# Recognition of FliT by a helical minibinder

The target was the flagellar protein FliT from *Zobellella denitrificans*, possibly a single domain of it: MSHLARLLELDQELLAIFEQPEQLDEAALNTRLEERGALLQAVIAEANISPEQAQALVDRSRALKQGAEQARARLAERLATMKKGQASARAYNQVKQQE

The starting binder had 94 residues: PPPSVRERREALERELAAARGDDSPASRLIRRLLKSIDQPGLPAELAEEIEELERLVAGTPLSPAEREALRASREARRRALREEYDALEAEDRD

The predicted pose of the binder on its target:
């Protein structure tokens, strides 16, 4: 499989991971990122790709950055919701005990 | 300007502090997943990769010296973040 074909496959897998971050497999994420980094550096060092191929890599890298940022924000929001729900449950239990 | 290590650490600490009073398995999993995404400095590294690729599109690729400087900077950032997270974990154990 060519470097570009493998990069496309990795990028698609990473985007899918970031769309469902609560089901994220940490080992799979790290393995894919490590392999992607190595392949991308090899492609850049050879500088043997067309401008169209380079632009596709730019576009997908931007999508990955947005996906990672959105995944992080969703996980942070999930934690905030869990903390708020926990506080509400404690308050409800306290009121019910005083009845 | 890009956020400093201190600024990124403070952002992560705010997220972890928001979850600090929740010991559920789901909360612990979500905190671990946040750490996985953030610990290698992933958004910053992707931004650097985008700049490298944009230089290829423009026909002005980074020189070998510029690429080596970028690699050294990445390694330093990864090391600093790893040390920061290790220190936070040590504090949590105590």
């Amino acid at each position: 499989m060519s470097h570009l074909a493998r990069l496309l496959e990795l990028d698609q897998e990473l985007l899918a991971i970031f769309e469902q971050p609560e089901q994220l497999d940490e080992a799979a994420l790290n393995t894919r990122l490590e392999e992607r980094g190595a392949l991308l550096q090899a492609v850049i060092a050879e500088a043997n790709i067309s401008p169209e191929q380079a632009q596709a890599l730019v576009d997908r890298s931007r999508a990955l950055k947005q996906g990672a940022e959105q995944a992080r924000a969703r996980l942070a929001e999930r934690l905030a919701t869990m903390k708020k729900g926990q506080a509400s449950a404690r308050a409800y239990n306290q009121v019910k005990q005083q009845e | 300007p890009p956020p400093s290590v201190r600024e990124r650490r403070e952002a992560l600490e705010r997220e972890l502090a928001a979850a600090r009073g929740d010991d559920s398995p789901a909360s612990r999993l979500i905190r671990r997943l946040l750490k996985s995404i953030d610990q290698p400095g992933l958004p910053a590294e992707l931004a650097e990769e985008i700049e490298e690729l944009e230089r290829l599109v423009a026909g002005t690729p980074l020189s070998p010296a510029e690429r080596e400087a970028l690699r050294a900077s990445r390694e330093a950032r990864r090391r600093a973040l790893r040390e920061e997270y290790d220190a936070l974990e040590a504090e949590d154990r105590d």

Every structure and every verdict on binding came from computation, and none was measured.

The site ran along FliT's helices and an adjoining loop. Binder helix 2 lay across target L24, R72, L75 and L79, while helix 3 followed a largely nonpolar stretch from F18 and L64 to I44 and V58, bordered by R36 and R62. Helices 1 and 4 reached the edges. Each design made one swap in the parent, the best binder up to that point.

## The paired binding helices

L46→H changed a helix 3 leucine that rested against target L64 and K65. The swap appeared detrimental to predicted binding. The histidine lay instead by target R36, G37 and L40, hydrogen-bonding to R36, while binder E49 lost its salt bridge to that arginine. The polar ring probably favored a different seating of the helix, and the parent was kept.

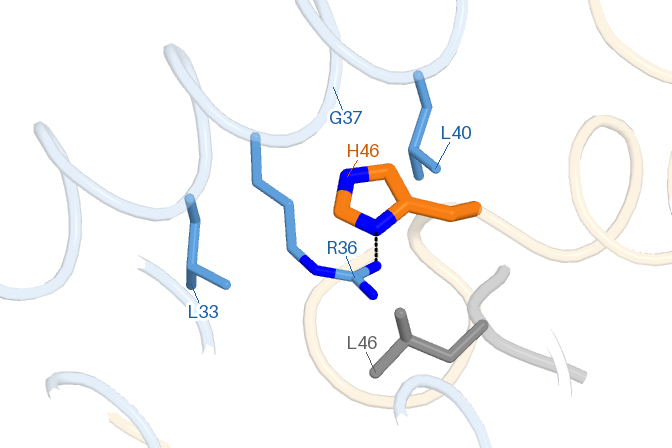
L46→H near target L33, R36, G37 and L40, with the old binder laid onto the new pose, the old side chain gray, the new one orange and target residues blue. Here and below, any dashes link polar atoms that lie close in one sampled model; the description keeps to bonds found in a majority of the models.

L34→P replaced a helix 2 leucine in contact with target R72, L75 and A76. With this swap applied, predicted binding fell sharply, and the complex could not be modelled with confidence. Proline lacks the amide hydrogen that a helix uses, so it may have distorted the backbone as well as removing nonpolar surface.

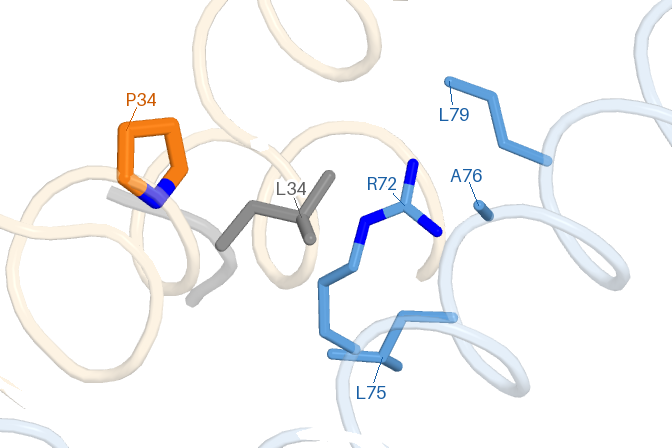
L34→P with target R72, L75, A76 and L79.

S36→H enlarged a helix 2 serine that only grazed target E26 and L29. The computation made this a likely setback. Histidine hydrogen-bonded to E26, but farther away binder L56 left target I44, and binder R67 lost its hydrogen bonds to target Q41. The local gain may have cost the fit at the other end.

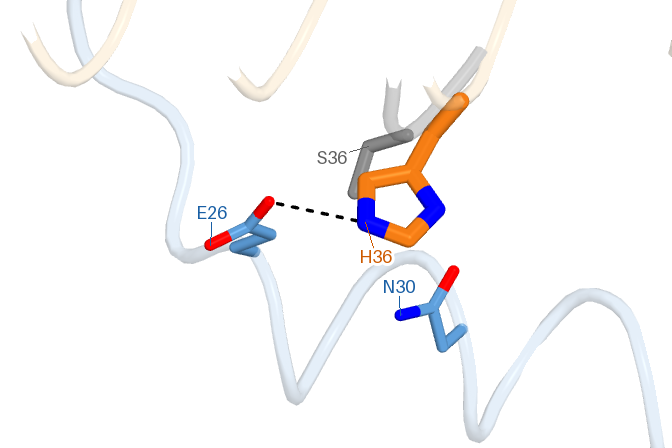
S36→H with target E26 and N30.

L53→F altered a helix 3 leucine nestled among target L40, I44, L57 and V58. It appeared highly detrimental to predicted binding, and no reliable arrangement emerged. This enclosed spot presumably had too little room for a rigid ring.

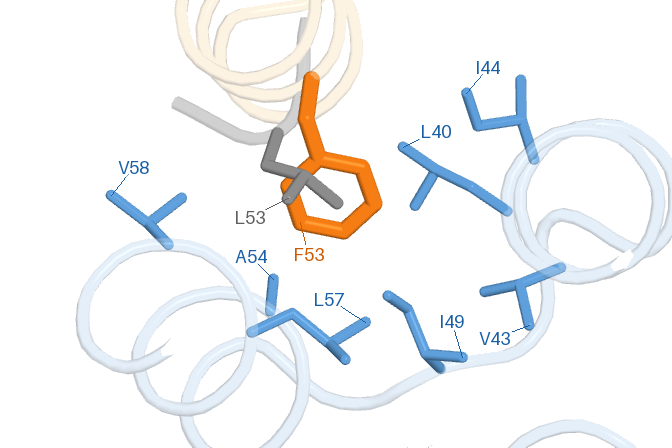
L53→F amid target L40, V43, I44, I49, A54, L57 and V58.

L29→H changed a helix 2 residue that merely brushed target E22. When it was applied, predicted binding stayed about flat. Histidine made equally little contact, suggesting a peripheral position. The starting binder remained the parent.

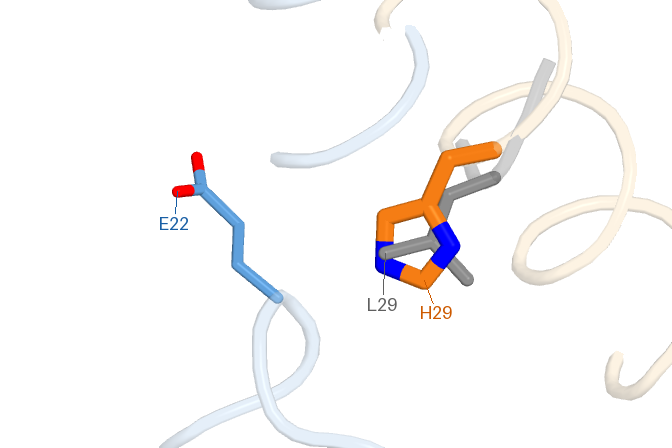
L29→H beside target E22.

L46→F returned to the leucine against target L64 and K65. By prediction it was likely an improvement, and it was carried forward. Phenylalanine kept those contacts and reached target F18 and A68, while binder E49 gained a hydrogen bond to target S61. Unlike histidine, this wholly nonpolar ring seemed to fill spare room in the existing hollow.

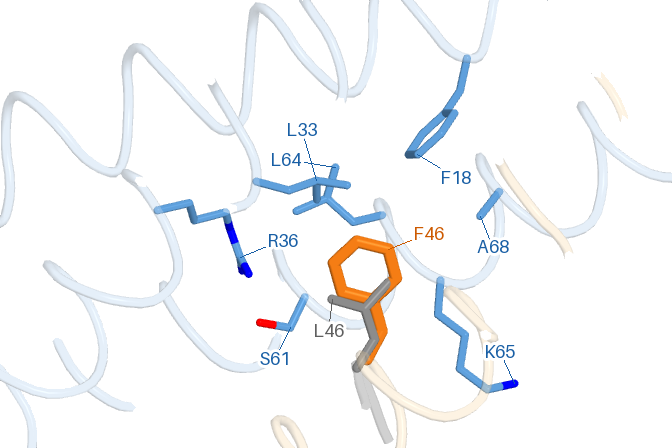
L46→F with target F18, L33, R36, S61, L64, K65 and A68.

## Helix 4 and the helix 3 face

R74→Q removed a helix 4 charge that had only a glancing contact with target Q41. The swap appeared beneficial to predicted binding and joined F46 in the parent. Glutamine had no lasting contact with FliT. Binder L56 reached target I49 and binder R71 reached Q41, but binder L53 and V57 lost target L40 and Q55, respectively. These mixed shifts did not explain the gain.

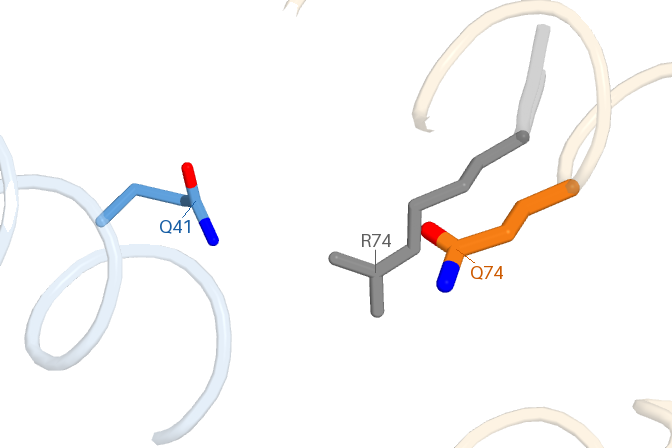
R74→Q near target Q41.

E54→K reversed the charge of a helix 3 glutamate that touched target V58 and formed a salt bridge with target R62. Once it was applied, predicted binding dropped steeply, leaving no trustworthy model of the complex. Repulsion between lysine and R62 had probably replaced an attraction.

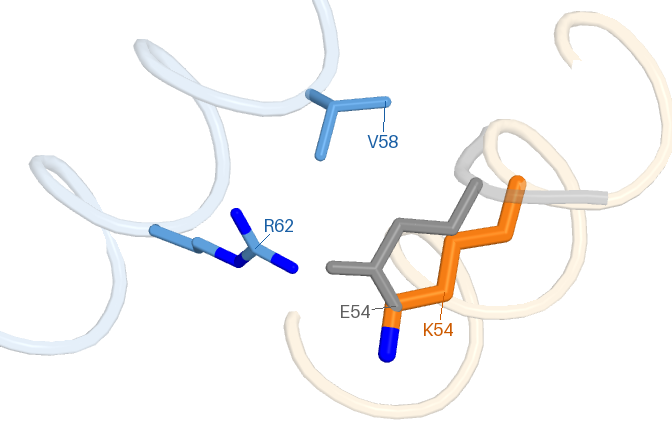
E54→K with target V58 and R62.

F46→Y added a hydroxyl to the ring lying against target F18, L64, K65 and A68. It was likely a major setback for modelled binding. Tyrosine held L64 and K65 but lost F18 and A68. Together with the histidine result, this suggested a hollow that welcomed a ring only if it carried no polar group.

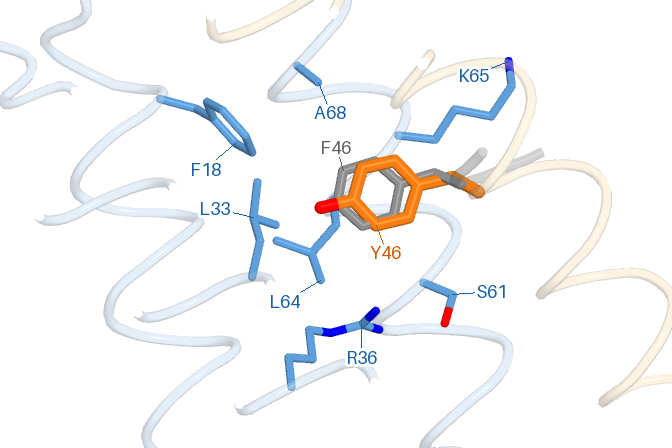
F46→Y with target F18, L33, R36, S61, L64, K65 and A68.

E49→Y replaced a helix 3 glutamate that paired with target R36, hydrogen-bonded to target S61 and touched target L40. It appeared strongly detrimental to predicted binding. Tyrosine kept L40 and hydrogen-bonded to target Q41, but gave up R36 and S61, and binder I50 and L53 also lost contacts. A neutral hydrogen bond was apparently a poor exchange for the charge pair.

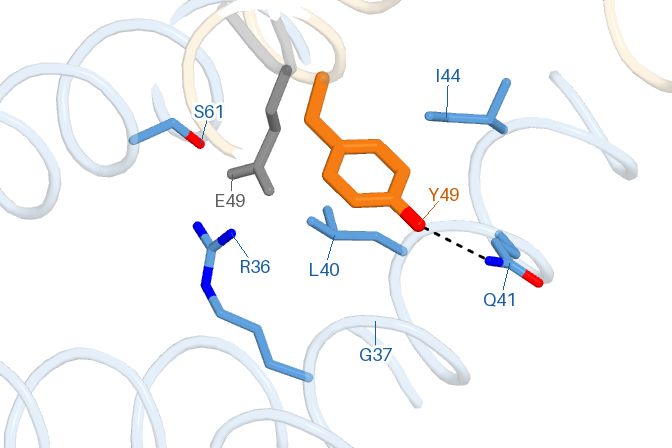
E49→Y with target R36, G37, L40, Q41, I44 and S61.

## Around target F18, L24 and L75

L33→V shortened a helix 2 leucine that met target E22, L24 and L75. With valine in place, predicted binding went down. The new side chain retained L24 and L75 and touched target P21 instead of E22. Binder R32 lost its salt bridge to target E26, and binder L34 and I37 each shed a contact. Valine, shorter and less at home in a helix, may have loosened the whole patch.

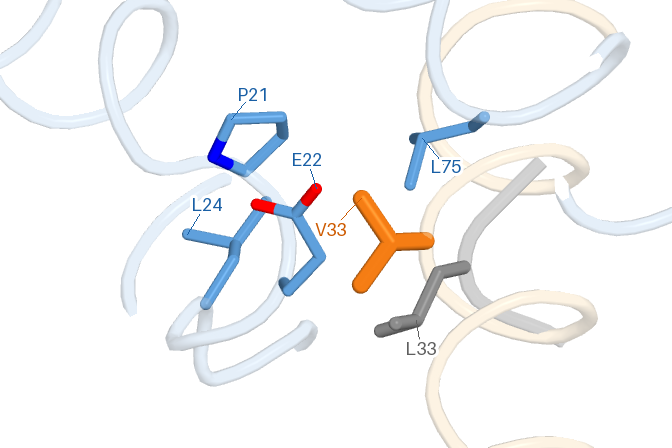
L33→V with target P21, E22, L24 and L75.

L42→V trimmed a helix 3 leucine that sat on target F18 and L33. The prediction marked it as a likely severe setback. Valine only skimmed those residues and target A68, so leucine's extra reach seemed necessary to close the gap.

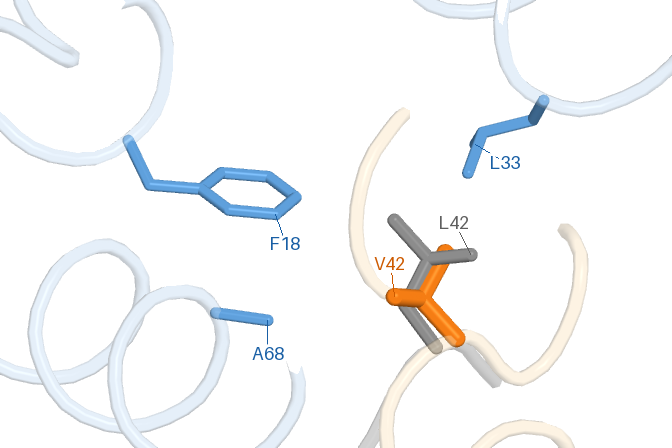
L42→V with target F18, L33 and A68.

L34→E put an acid in place of the leucine against target R72, L75 and A76. It appeared very detrimental to predicted binding. Glutamate lost those contacts and touched target L79, forming no salt bridge with R72. The site seemed to call for nonpolar surface despite the nearby charge: an arginine's hydrocarbon stem can itself serve as a packing partner.

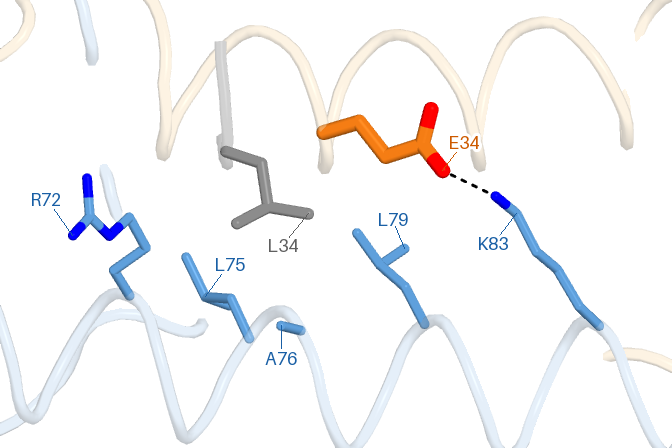
L34→E with target R72, L75, A76, L79 and K83.

L34→F set an aromatic ring at that same contact with target R72, L75 and A76. When it was applied, predicted binding went up, and this design became the parent. Phenylalanine kept the same partners, and binder P43 gained target A68, although helix 4 lost contacts with target Q41 and I44. The broader nonpolar face probably covered the patch more fully, consistent with the declines for proline and glutamate.

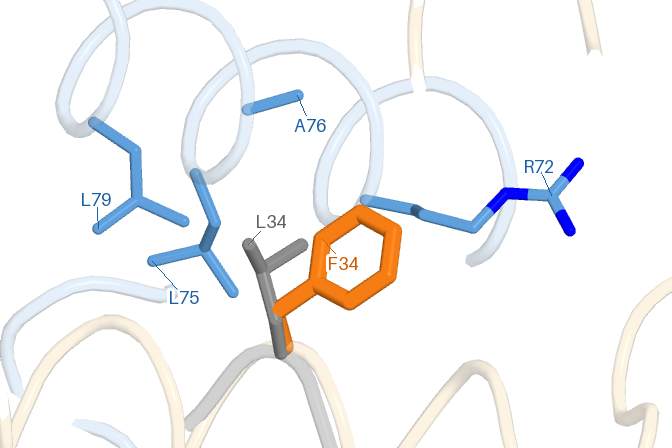
L34→F with target R72, L75, A76 and L79.

## The ends of helix 3

P43→Q replaced a proline near the start of helix 3 that lay on target A68 and E69. It was likely a large setback for predicted binding. Glutamine left those partners and hydrogen-bonded to the side chain and backbone of target K65. Binder F46 lost A68, and binder R31 and R32 also lost contacts. Proline often suits a helix's first turn, and its compact ring may have set the local geometry.

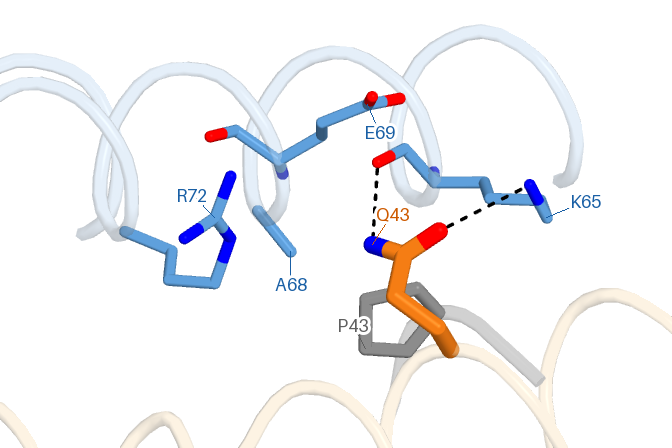
P43→Q with target K65, A68, E69 and R72.

E52→D shortened a glutamate, farther along helix 3, that leaned on target I44. It appeared severely detrimental to predicted binding, and the model found no dependable placement. The charge was unchanged, so shorter reach or aspartate's weaker helix preference may have mattered, though so modest a contact hardly explained the size of the drop.

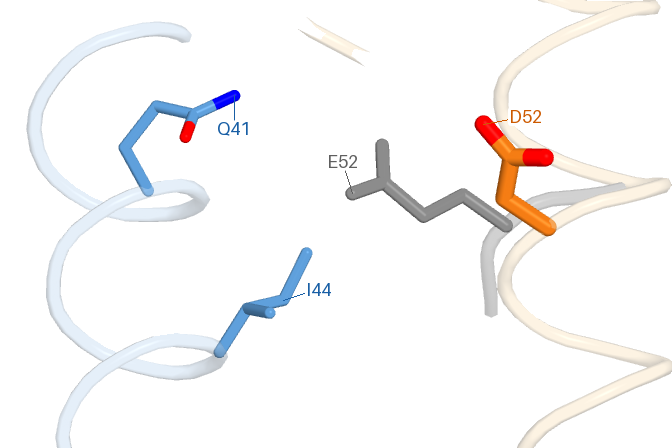
E52→D with target Q41 and I44.

## The assembled interface

The best design carried L34→F + L46→F + R74→Q. It was predicted to bind far better than the starting binder, with a confidently modelled interface.

Its sequence was: PPPSVRERREALERELAAARGDDSPASRLIRRLFKSIDQPGLPAEFAEEIEELERLVAGTPLSPAEREALRASQEARRRALREEYDALEAEDRD

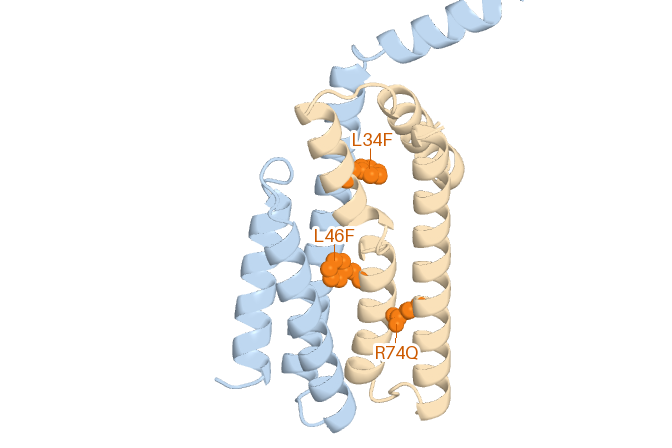
The whole final complex, with the target pale blue, the binder pale orange and side chains that differ from the start as orange spheres.

## What FliT asked of a binder

The predictions favored nonpolar side chains sized to each site. Phenylalanine suited binder position 34, against target R72, L75 and A76, and position 46, against target F18, L64, K65 and A68. Leucine was preferred to valine at binder positions 33 and 42, and to phenylalanine at 53. Binder I30, I37 and I50 also made broad contacts but were never varied.

Around this core, the predictions favored glutamates at binder positions 49 and 54, paired with target R36 and R62, along with the full length of binder E52 and the ring of P43. Glutamine outperformed arginine at 74 for unclear reasons, and position 29 tolerated histidine.

They disfavored polar rings at binder position 46, proline or glutamate at 34, a positive charge facing target R62, and new hydrogen bonds, as at binder positions 36, 43 and 49, that came at the expense of established contacts.